# Fitting a minibinder to a NUMOD4 domain

The site on this bacterial NUMOD4 domain-containing protein mixes positively charged lysines and arginines with tyrosines and small hydrophobic side chains, spread over strands and loops. An 88-residue minibinder must cover the nonpolar patches while accommodating the charges and exposed backbone beside them.

Target: MDWNTVSGFSEYEISSTGLIRNKRTGHIKTPYVGKRGYPVVSLQRNGKQYLRTVHILMARTFIPNPYNKTQVNHIDGDKTNYALSNLEWCTPKENMTHARITGLHVSDGDKAITQYTKSGEKVQSYKSASEASRCTGIARCNISTAARGNGKYKTAGGYIWKYGKES

Starting binder: QLSPAARRFLRRMRRRFARELRRHLARVGNIEIDDEVLDIIFDDLEDGLVEPLRAGEISEADYARQARRLKGFNVNAKALLEAFFPPQ

Predicted complex (target, then binder):
């Protein structure tokens, strides 16, 4: 279990499993969970309270955001599941699109996937559509849809996507 | 489905609610919330007002009255947390 300083809150640590503790005292914060299912904690900084969802702290601390997306999505649609593998940075439009599609294709996120140029040259293989999305900034659901090949064109972000690690 | 007028009213109230709630929490509770927590709070309020309106349990006038009271609502950190995130 790895503990890292909470991004933006130097007096607290967050574990890779989503536990949050005070660095000085070791006290583990008990999250508040509303009827919507999102766990929320109160953190102090400079004598001020900050209310934050656990999943936003997890994403800000552990998940690179090179494309500066503003929201965090739960890949399986379960708002209580803030495992790092279940979180991704997204735009508001991508988040709305994911909510609409999620019931159809959640299981495809675990399959290895390979990126090709339109001319057919291999660019990169990834362990999952989620990893490919993190590395490229292309929405995961678009990558998954392209890889399934249900349309005439099998592209997302200008690339061809196919399941498998084949080179 | 909400009427177009109700949707426009809800969007206006959301913007005003966000500004006033943040200002109020900073002033009286020294509390800051981010957009994610605000969305949770507002979605819960919407369920508490929109579903009764949609079901015919309250009128549009009652909905508007209750939503207007929220823009001037005096909220402290404890009351907010317990209203939207009740203790186990």
């Amino acid at each position: 279990m790895d503990w890292n300083t909470v991004s933006g809150f130097s007096e607290y640590e967050i574990s890779s499993t989503g536990l949050i503790r005070n660095k000085r005292t070791g006290h583990i914060k008990t999250p508040y969970v509303g009827k919507r299912g999102y766990p929320v904690v109160s953190l102090q900084r400079n004598g001020k309270q900050y209310l934050r969802t656990v999943h936003i702290l997890m994403a800000r601390t552990f998940i690179p955001n090179p494309y500066n997306k503003t929201q965090v999505n739960h890949i399986d649609g379960d708002k209580t599941n803030y495992a790092l593998s279940n979180l991704e940075w997204c735009t508001p439009k991508e988040n709305m699109t994911h909510a609409r599609i999620t019931g159809l294709h959640v299981s495809d996120g675990d399959k290895a996937i390979t990126q090709y140029t339109k001319s057919g040259e291999k660019v990169q293989s990834y362990k999952s559509a989620s990893e490919a999305s993190r590395c490229t900034g292309i929405a995961r659901c678009n990558i998954s849809t392209a890889a399934r090949g249900n349309g005439k064109y099998k592209t997302a972000g200008g690339y061809i996507w196919k399941y498998g690690k084949e080179s | 489905q909400l009427s177009p007028a109700a949707r426009r009213f809800l969007r206006r109230m959301r913007r005003r609610f966000a500004r006033e709630l943040r200002r109020h929490l900073a002033r009286v509770g020294n509390i800051e919330i981010d957009d994610e927590v605000l969305d949770i709070i507002f979605d819960d309020l919407e369920d508490g007002l929109v579903e009764p309106l949609r079901a015919g349990e309250i009128s549009e006038a009652d909905y508007a009255r209750q939503a207007r009271r929220l823009k001037g609502f005096n909220v402290n950190a404890k009351a907010l947390l317990e209203a939207f995130f009740p203790p186990q």

Every structure and effect described here comes from computational prediction, not experiment. Substitutions are always in the binder, and each variant is compared with the incumbent, the best design so far.

## E36L/F85R

E36L/F85R is a setback for predicted binding. Binder E36 originally hydrogen-bonds to target H55, while binder F85 rests against target Y32 and V40. Leucine cannot make that bond, and arginine brings charge to a nonpolar contact. Either could matter, but the variant has no reliable pose to inspect.

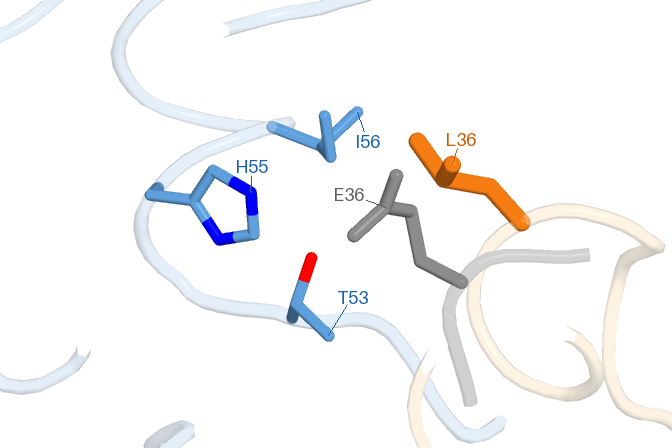
E36L, with the old side chain gray, the new one orange, and target T53, H55 and I56 blue. In every panel, a dashed line is a polar contact in that particular model; the discussion ignores those that don't recur across predictions.

## N30Q/E36T/Q88I

Predicted affinity for the N30Q/E36T/Q88I variant goes down, and its placement is uncertain. Binder N30 hydrogen-bonds to the backbone of target G47, and glutamine may be too long for that geometry. Threonine at 36 may be too short to reach target H55. Binder Q88 only grazes target V33.

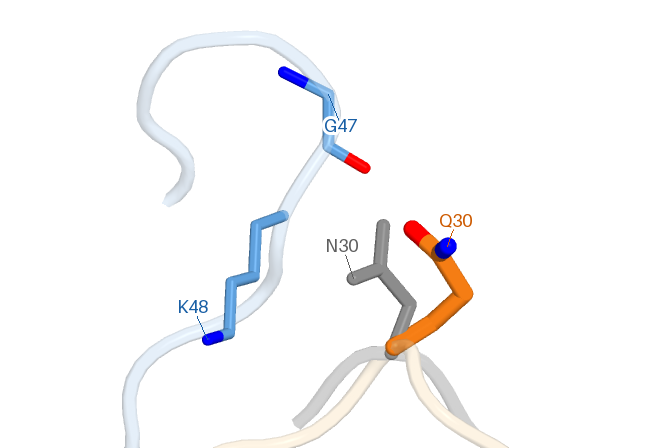
N30Q beside target G47 and K48.

## I31L/D47N

For I31L/D47N, the affinity prediction points down, with no dependable pose. Leucine reshapes a strand residue lying against target Q49 and L51. Asparagine removes the charge behind binder D47's salt bridge to target R36, so even these conservative changes could disturb the fit.

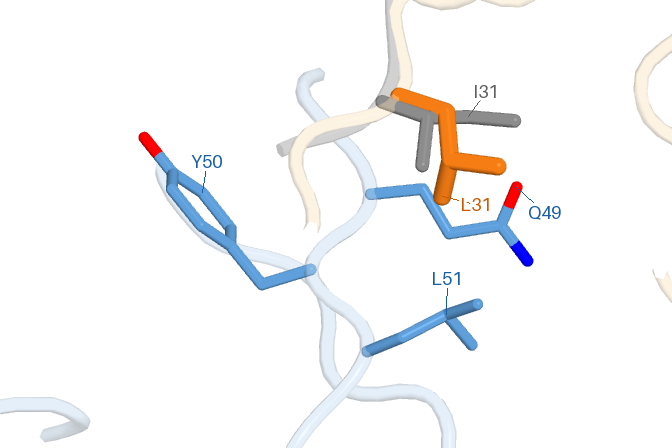
I31L beside target Q49, Y50 and L51.

## I31T/E32Y/D34Q/F84Y

Introduced into the incumbent, I31T/E32Y/D34Q/F84Y produces a predicted loss in binding. Binder E32 pairs its backbone with target Q49 and L51 and forms a salt bridge with target R52, which binder D34 also touches. Removing both acids plausibly hurts, as might a more polar residue at 31. Binder F84 is peripheral, and the variant's position is unresolved.

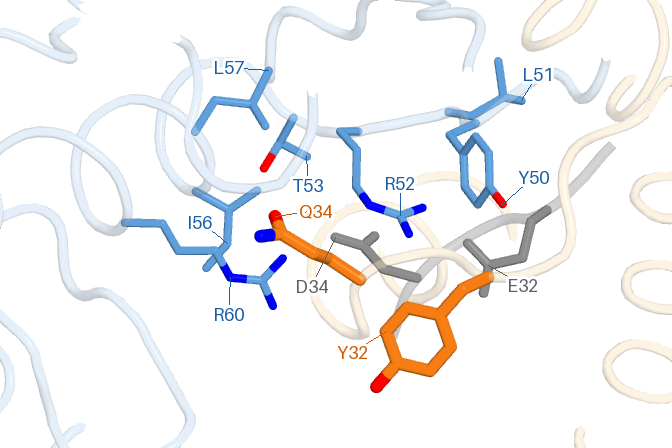
E32Y and D34Q near target Y50, L51 and R52, with the variant overlaid on the earlier pose.

## E32R/D44G/A77R/L80E

E32R/D44G/A77R/L80E sets modelled binding back and leaves no trustworthy pose. Arginine at 32 would face like charges on target K48 and R52. Glycine removes a side chain touching target K35 and may loosen the binder's second helix. Binder A77 and L80 have no consistent target contact to lose.

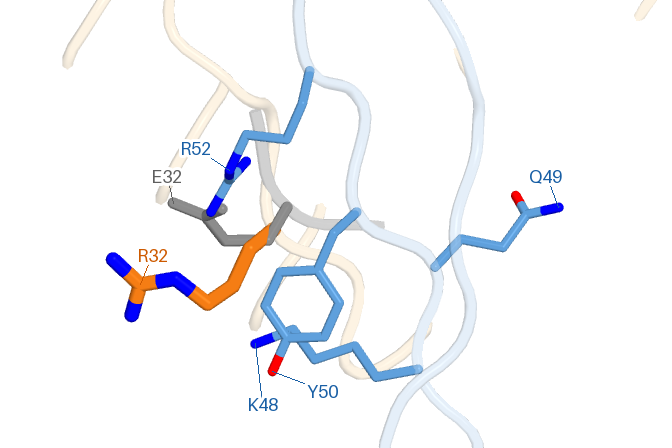
E32R near target K48, Y50 and R52, with the variant overlaid on the earlier pose.

## N30G/E36R/D47F/L80E

Predicted affinity falls for N30G/E36R/D47F/L80E, which cannot be placed with confidence. The variant replaces the side chains that engage target G47, H55 and R36. It also trades acids for a base and an aromatic ring, probably a poor match for this basic surface.

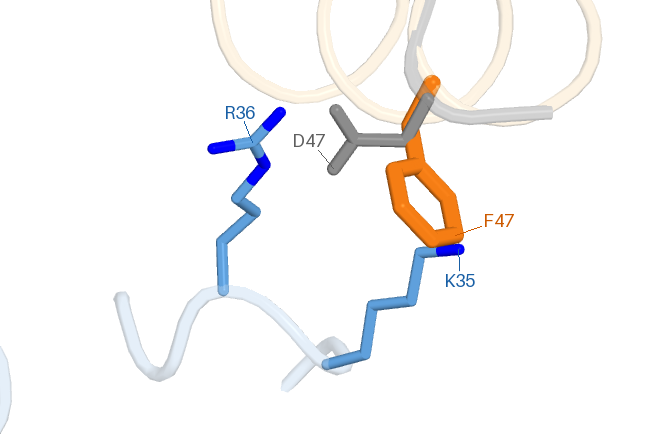
D47F near target K35 and R36, with the variant overlaid on the earlier pose.

## I33Y/L81W

The affinity forecast for I33Y/L81W is lower. Binder I33 and L81 both lean on target L51, one from the strand and one from the last helix. Large rings may overcrowd this shared space, although the pose is too uncertain to confirm it.

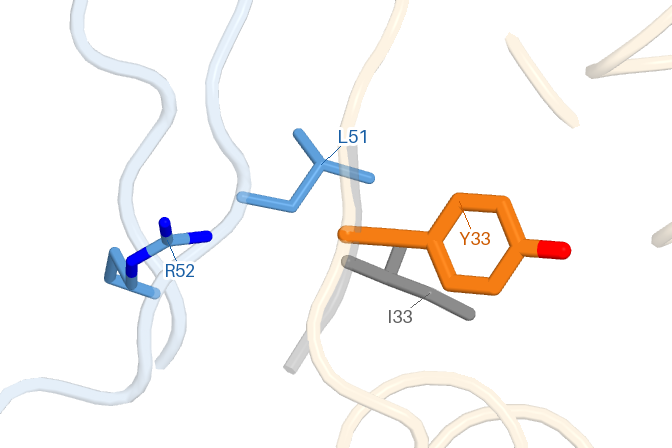
I33Y beside target L51 and R52.

## I40L/D44N/P86R

I40L/D44N/P86R produces a predicted gain in binding and becomes the incumbent. Binder L40 keeps its contact with target Y38 and adds target R36. Binder N44 hydrogen-bonds to the backbone of target K35, which aspartate merely touched. Binder R86 forms a backbone hydrogen bond with target V33, perhaps because arginine has the amide hydrogen that proline lacks.

Elsewhere, binder E36 gains a hydrogen bond to target T53, binder A77 replaces I31 against target Q49, and binder D47 shifts its salt bridge from target R36 to K35. Binder D43 loses a backbone hydrogen bond to target R36. No single substitution can claim the gain.

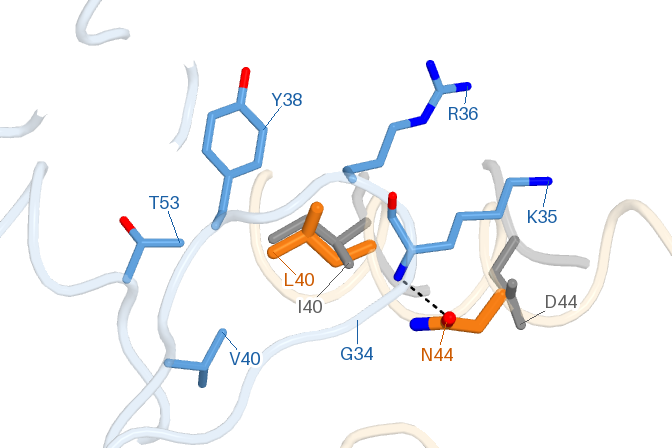
I40L and D44N beside target K35, R36 and Y38.

## E32R/L81F/F85M/P87M

E32R/L81F/F85M/P87M is a large setback for predicted binding, with no credible pose. The charge reversal near target R52 recurs, now alongside changes to binder L81, F85 and P87, which all touch target Y32. Repulsion and disrupted packing may both contribute.

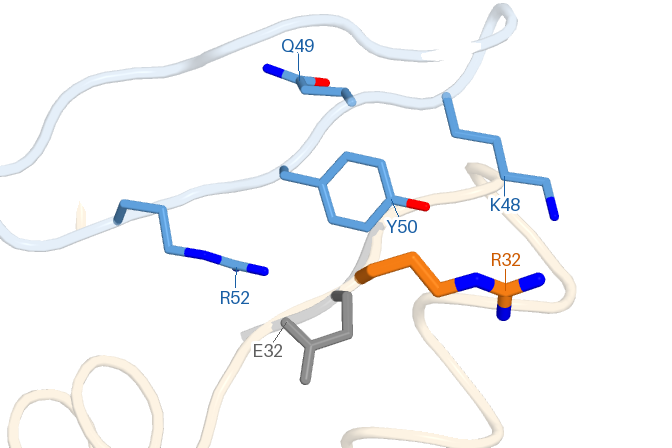
E32R beside target K48, Y50 and R52.

## I33V/F42L

Predicted affinity for I33V/F42L goes up, and it becomes the incumbent. Valine, branched like isoleucine and well suited to a strand, still touches target L51. Binder position 42 makes no consistent target contact before or after, so the contacts do not explain the gain.

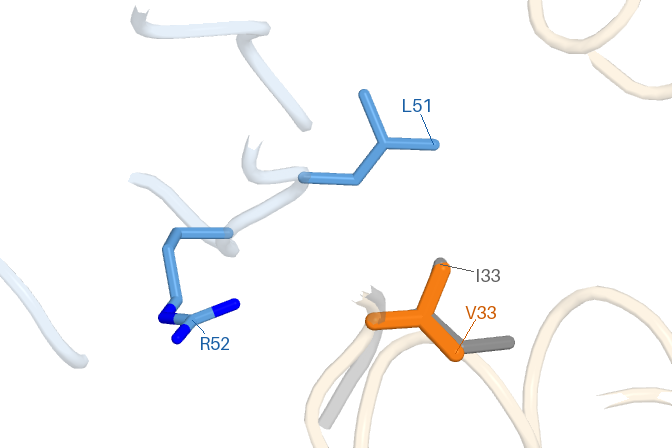
I33V beside target L51 and R52.

## A77L/L81G

With A77L/L81G, the affinity prediction drops. Binder position 77 trades target Q49 for S42 and L51. Glycine at 81 only brushes target Y32, where leucine covered target Y32, V40 and L51. The new contacts apparently cannot make up for that gap, and binder D43 also loses a salt bridge to target R36.

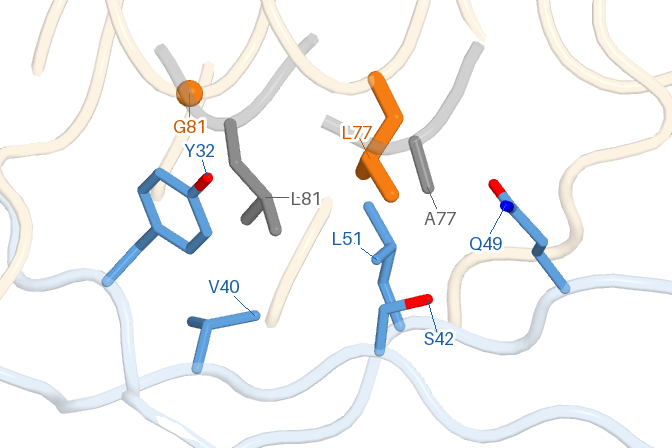
A77L and L81G among target Y32, V40, S42, Q49 and L51.

## L80K/L81Y/R86Q

L80K/L81Y/R86Q produces a large predicted loss in binding. Tyrosine at 81 keeps target L51 but gives up target Y32 and V40, suggesting that a ring fits less well than leucine. Binder position 80 loses its faint contact with target L51. Binder Q86 lacks the backbone bond to target V33, so an amide hydrogen alone does not secure it. Binder D43's salt bridge disappears too.

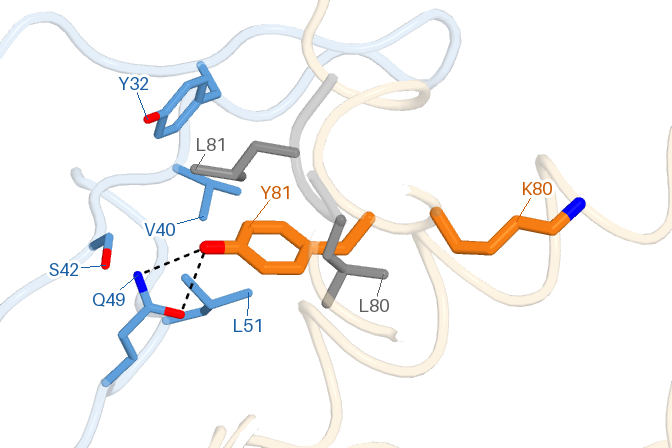
L81Y and L80K near target Y32, V40 and L51.

## S3P/I58P/D62L/R65A

S3P/I58P/D62L/R65A improves modelled binding and takes over as the incumbent. None of these positions steadily touches the target before or after, so contacts offer no explanation. The prolines might stiffen binder loops, and leucine and alanine might favor its third helix.

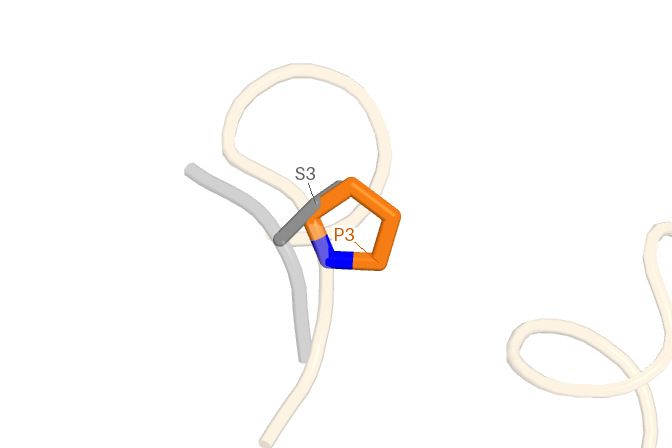
S3P, with the old binder overlaid on the new pose and no target residue close enough to draw.

## I31H/E36Y

Predicted affinity for I31H/E36Y falls sharply. Histidine settles against target Q49, where isoleucine made only light contacts. Tyrosine touches target Y38, H55 and I56 and hydrogen-bonds to the backbone of target V72, but glutamate's bonds to target T53 and H55 are gone. Binder E32 also leaves target K48. The new contacts seem a poor exchange for the old.

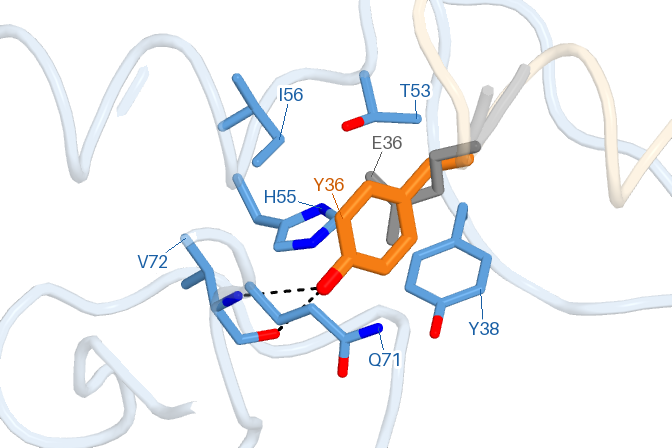
E36Y among target Y38, T53, H55, I56 and V72.

## V33G/Q88K

The affinity forecast for V33G/Q88K is far lower, and no convincing pose emerges. Glycine removes the side chain against target L51 and may destabilize the binder's strand. In the incumbent, binder Q88 lies against target P31 and V33, with a backbone bond to the former, and lysine might unsettle that arrangement.

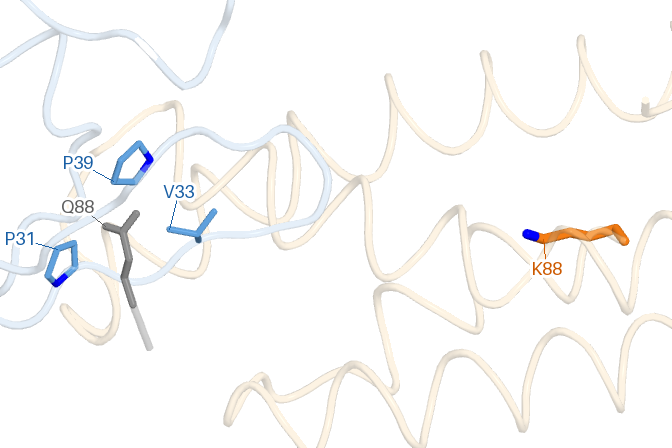
Q88K near target P31 and V33, with the variant overlaid on the earlier pose.

## F85I/R86Y

F85I/R86Y produces a predicted loss in binding. Binder F85 spans target Y32, V33, G34 and V40, whereas isoleucine only skims target G34 and K35. Tyrosine at 86 covers much of the vacated surface but lacks the backbone bond to target V33. Binder P87 leaves target Y32 and binder D43 loses its salt bridge, suggesting a wider shift in fit.

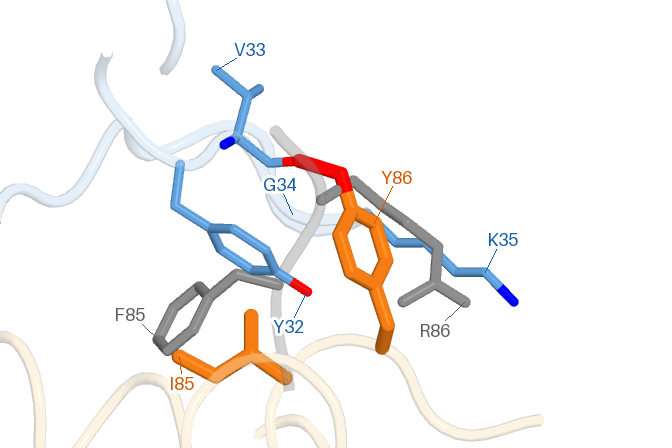
R86Y and F85I near target Y32, V33 and G34, with the old binder overlaid on the new pose.

## A67V/L70V

A67V/L70V is an improvement for predicted binding and is carried forward. Neither position, in the binder's third helix, steadily contacts the target. Binder A77 gains a backbone hydrogen bond to target Q49, while binder L80 leaves target L51 and binder F85 leaves target V40. Internal repacking may be responsible, but these mixed changes do not clearly explain the gain.

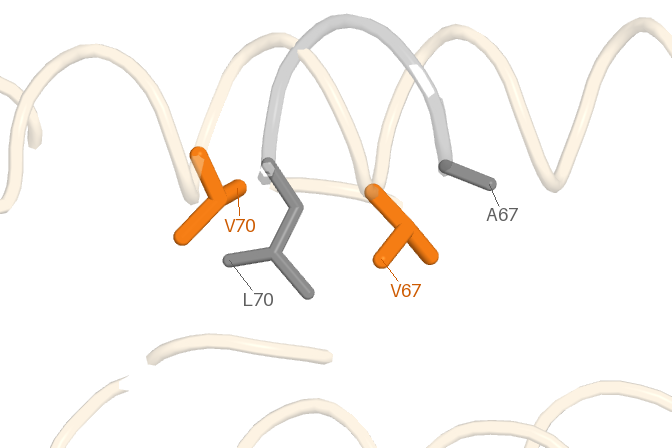
A67V and L70V, with the old binder overlaid on the new pose and no target residue close enough to draw.

## The resulting design

The best design combines I40L/D44N/P86R, I33V/F42L, S3P/I58P/D62L/R65A and A67V/L70V. Its predicted binding is far better than that of the starting binder, and its interface is modelled with confidence.

Final binder: QLPPAARRFLRRMRRRFARELRRHLARVGNIEVDDEVLDLILDNLEDGLVEPLRAGEPSEALYAAQVRRVKGFNVNAKALLEAFFRPQ

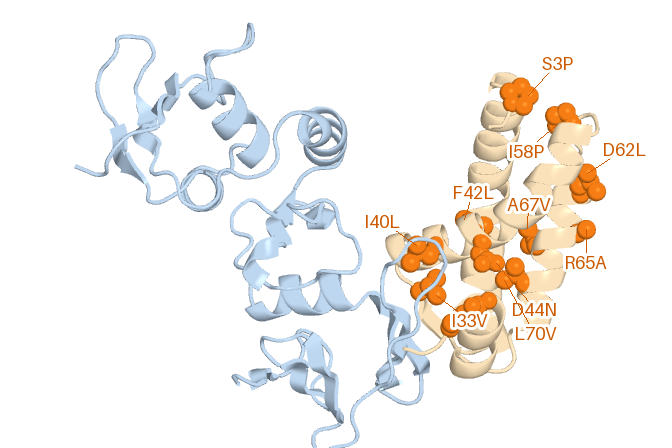
The final complex, with the target pale blue, the binder pale orange and side chains that differ from the start as orange spheres.

## What this target wants

The predictions favor a binder that pairs its backbone with target Q49 and L51 through N30 and E32. They favor acids at binder 32 for target R52, at 43 and 47 for target R36, and at 36 for hydrogen bonds to target T53 and H55.

Around target L51, the favored side chains are aliphatic: binder I31, V33, V37 and L81. Binder L40 meets target R36 and Y38. In the binder's tail, F85 and P87 cover target Y32, while R86 and Q88 make backbone bonds to target V33 and P31. Changes away from the interface can also improve the prediction.

The models argue against reversing the charge at binder 32, replacing E36, shrinking F85, or putting glycine or an aromatic ring at 33 or 81. Because every substitution was tried alongside others, these preferences remain inferences.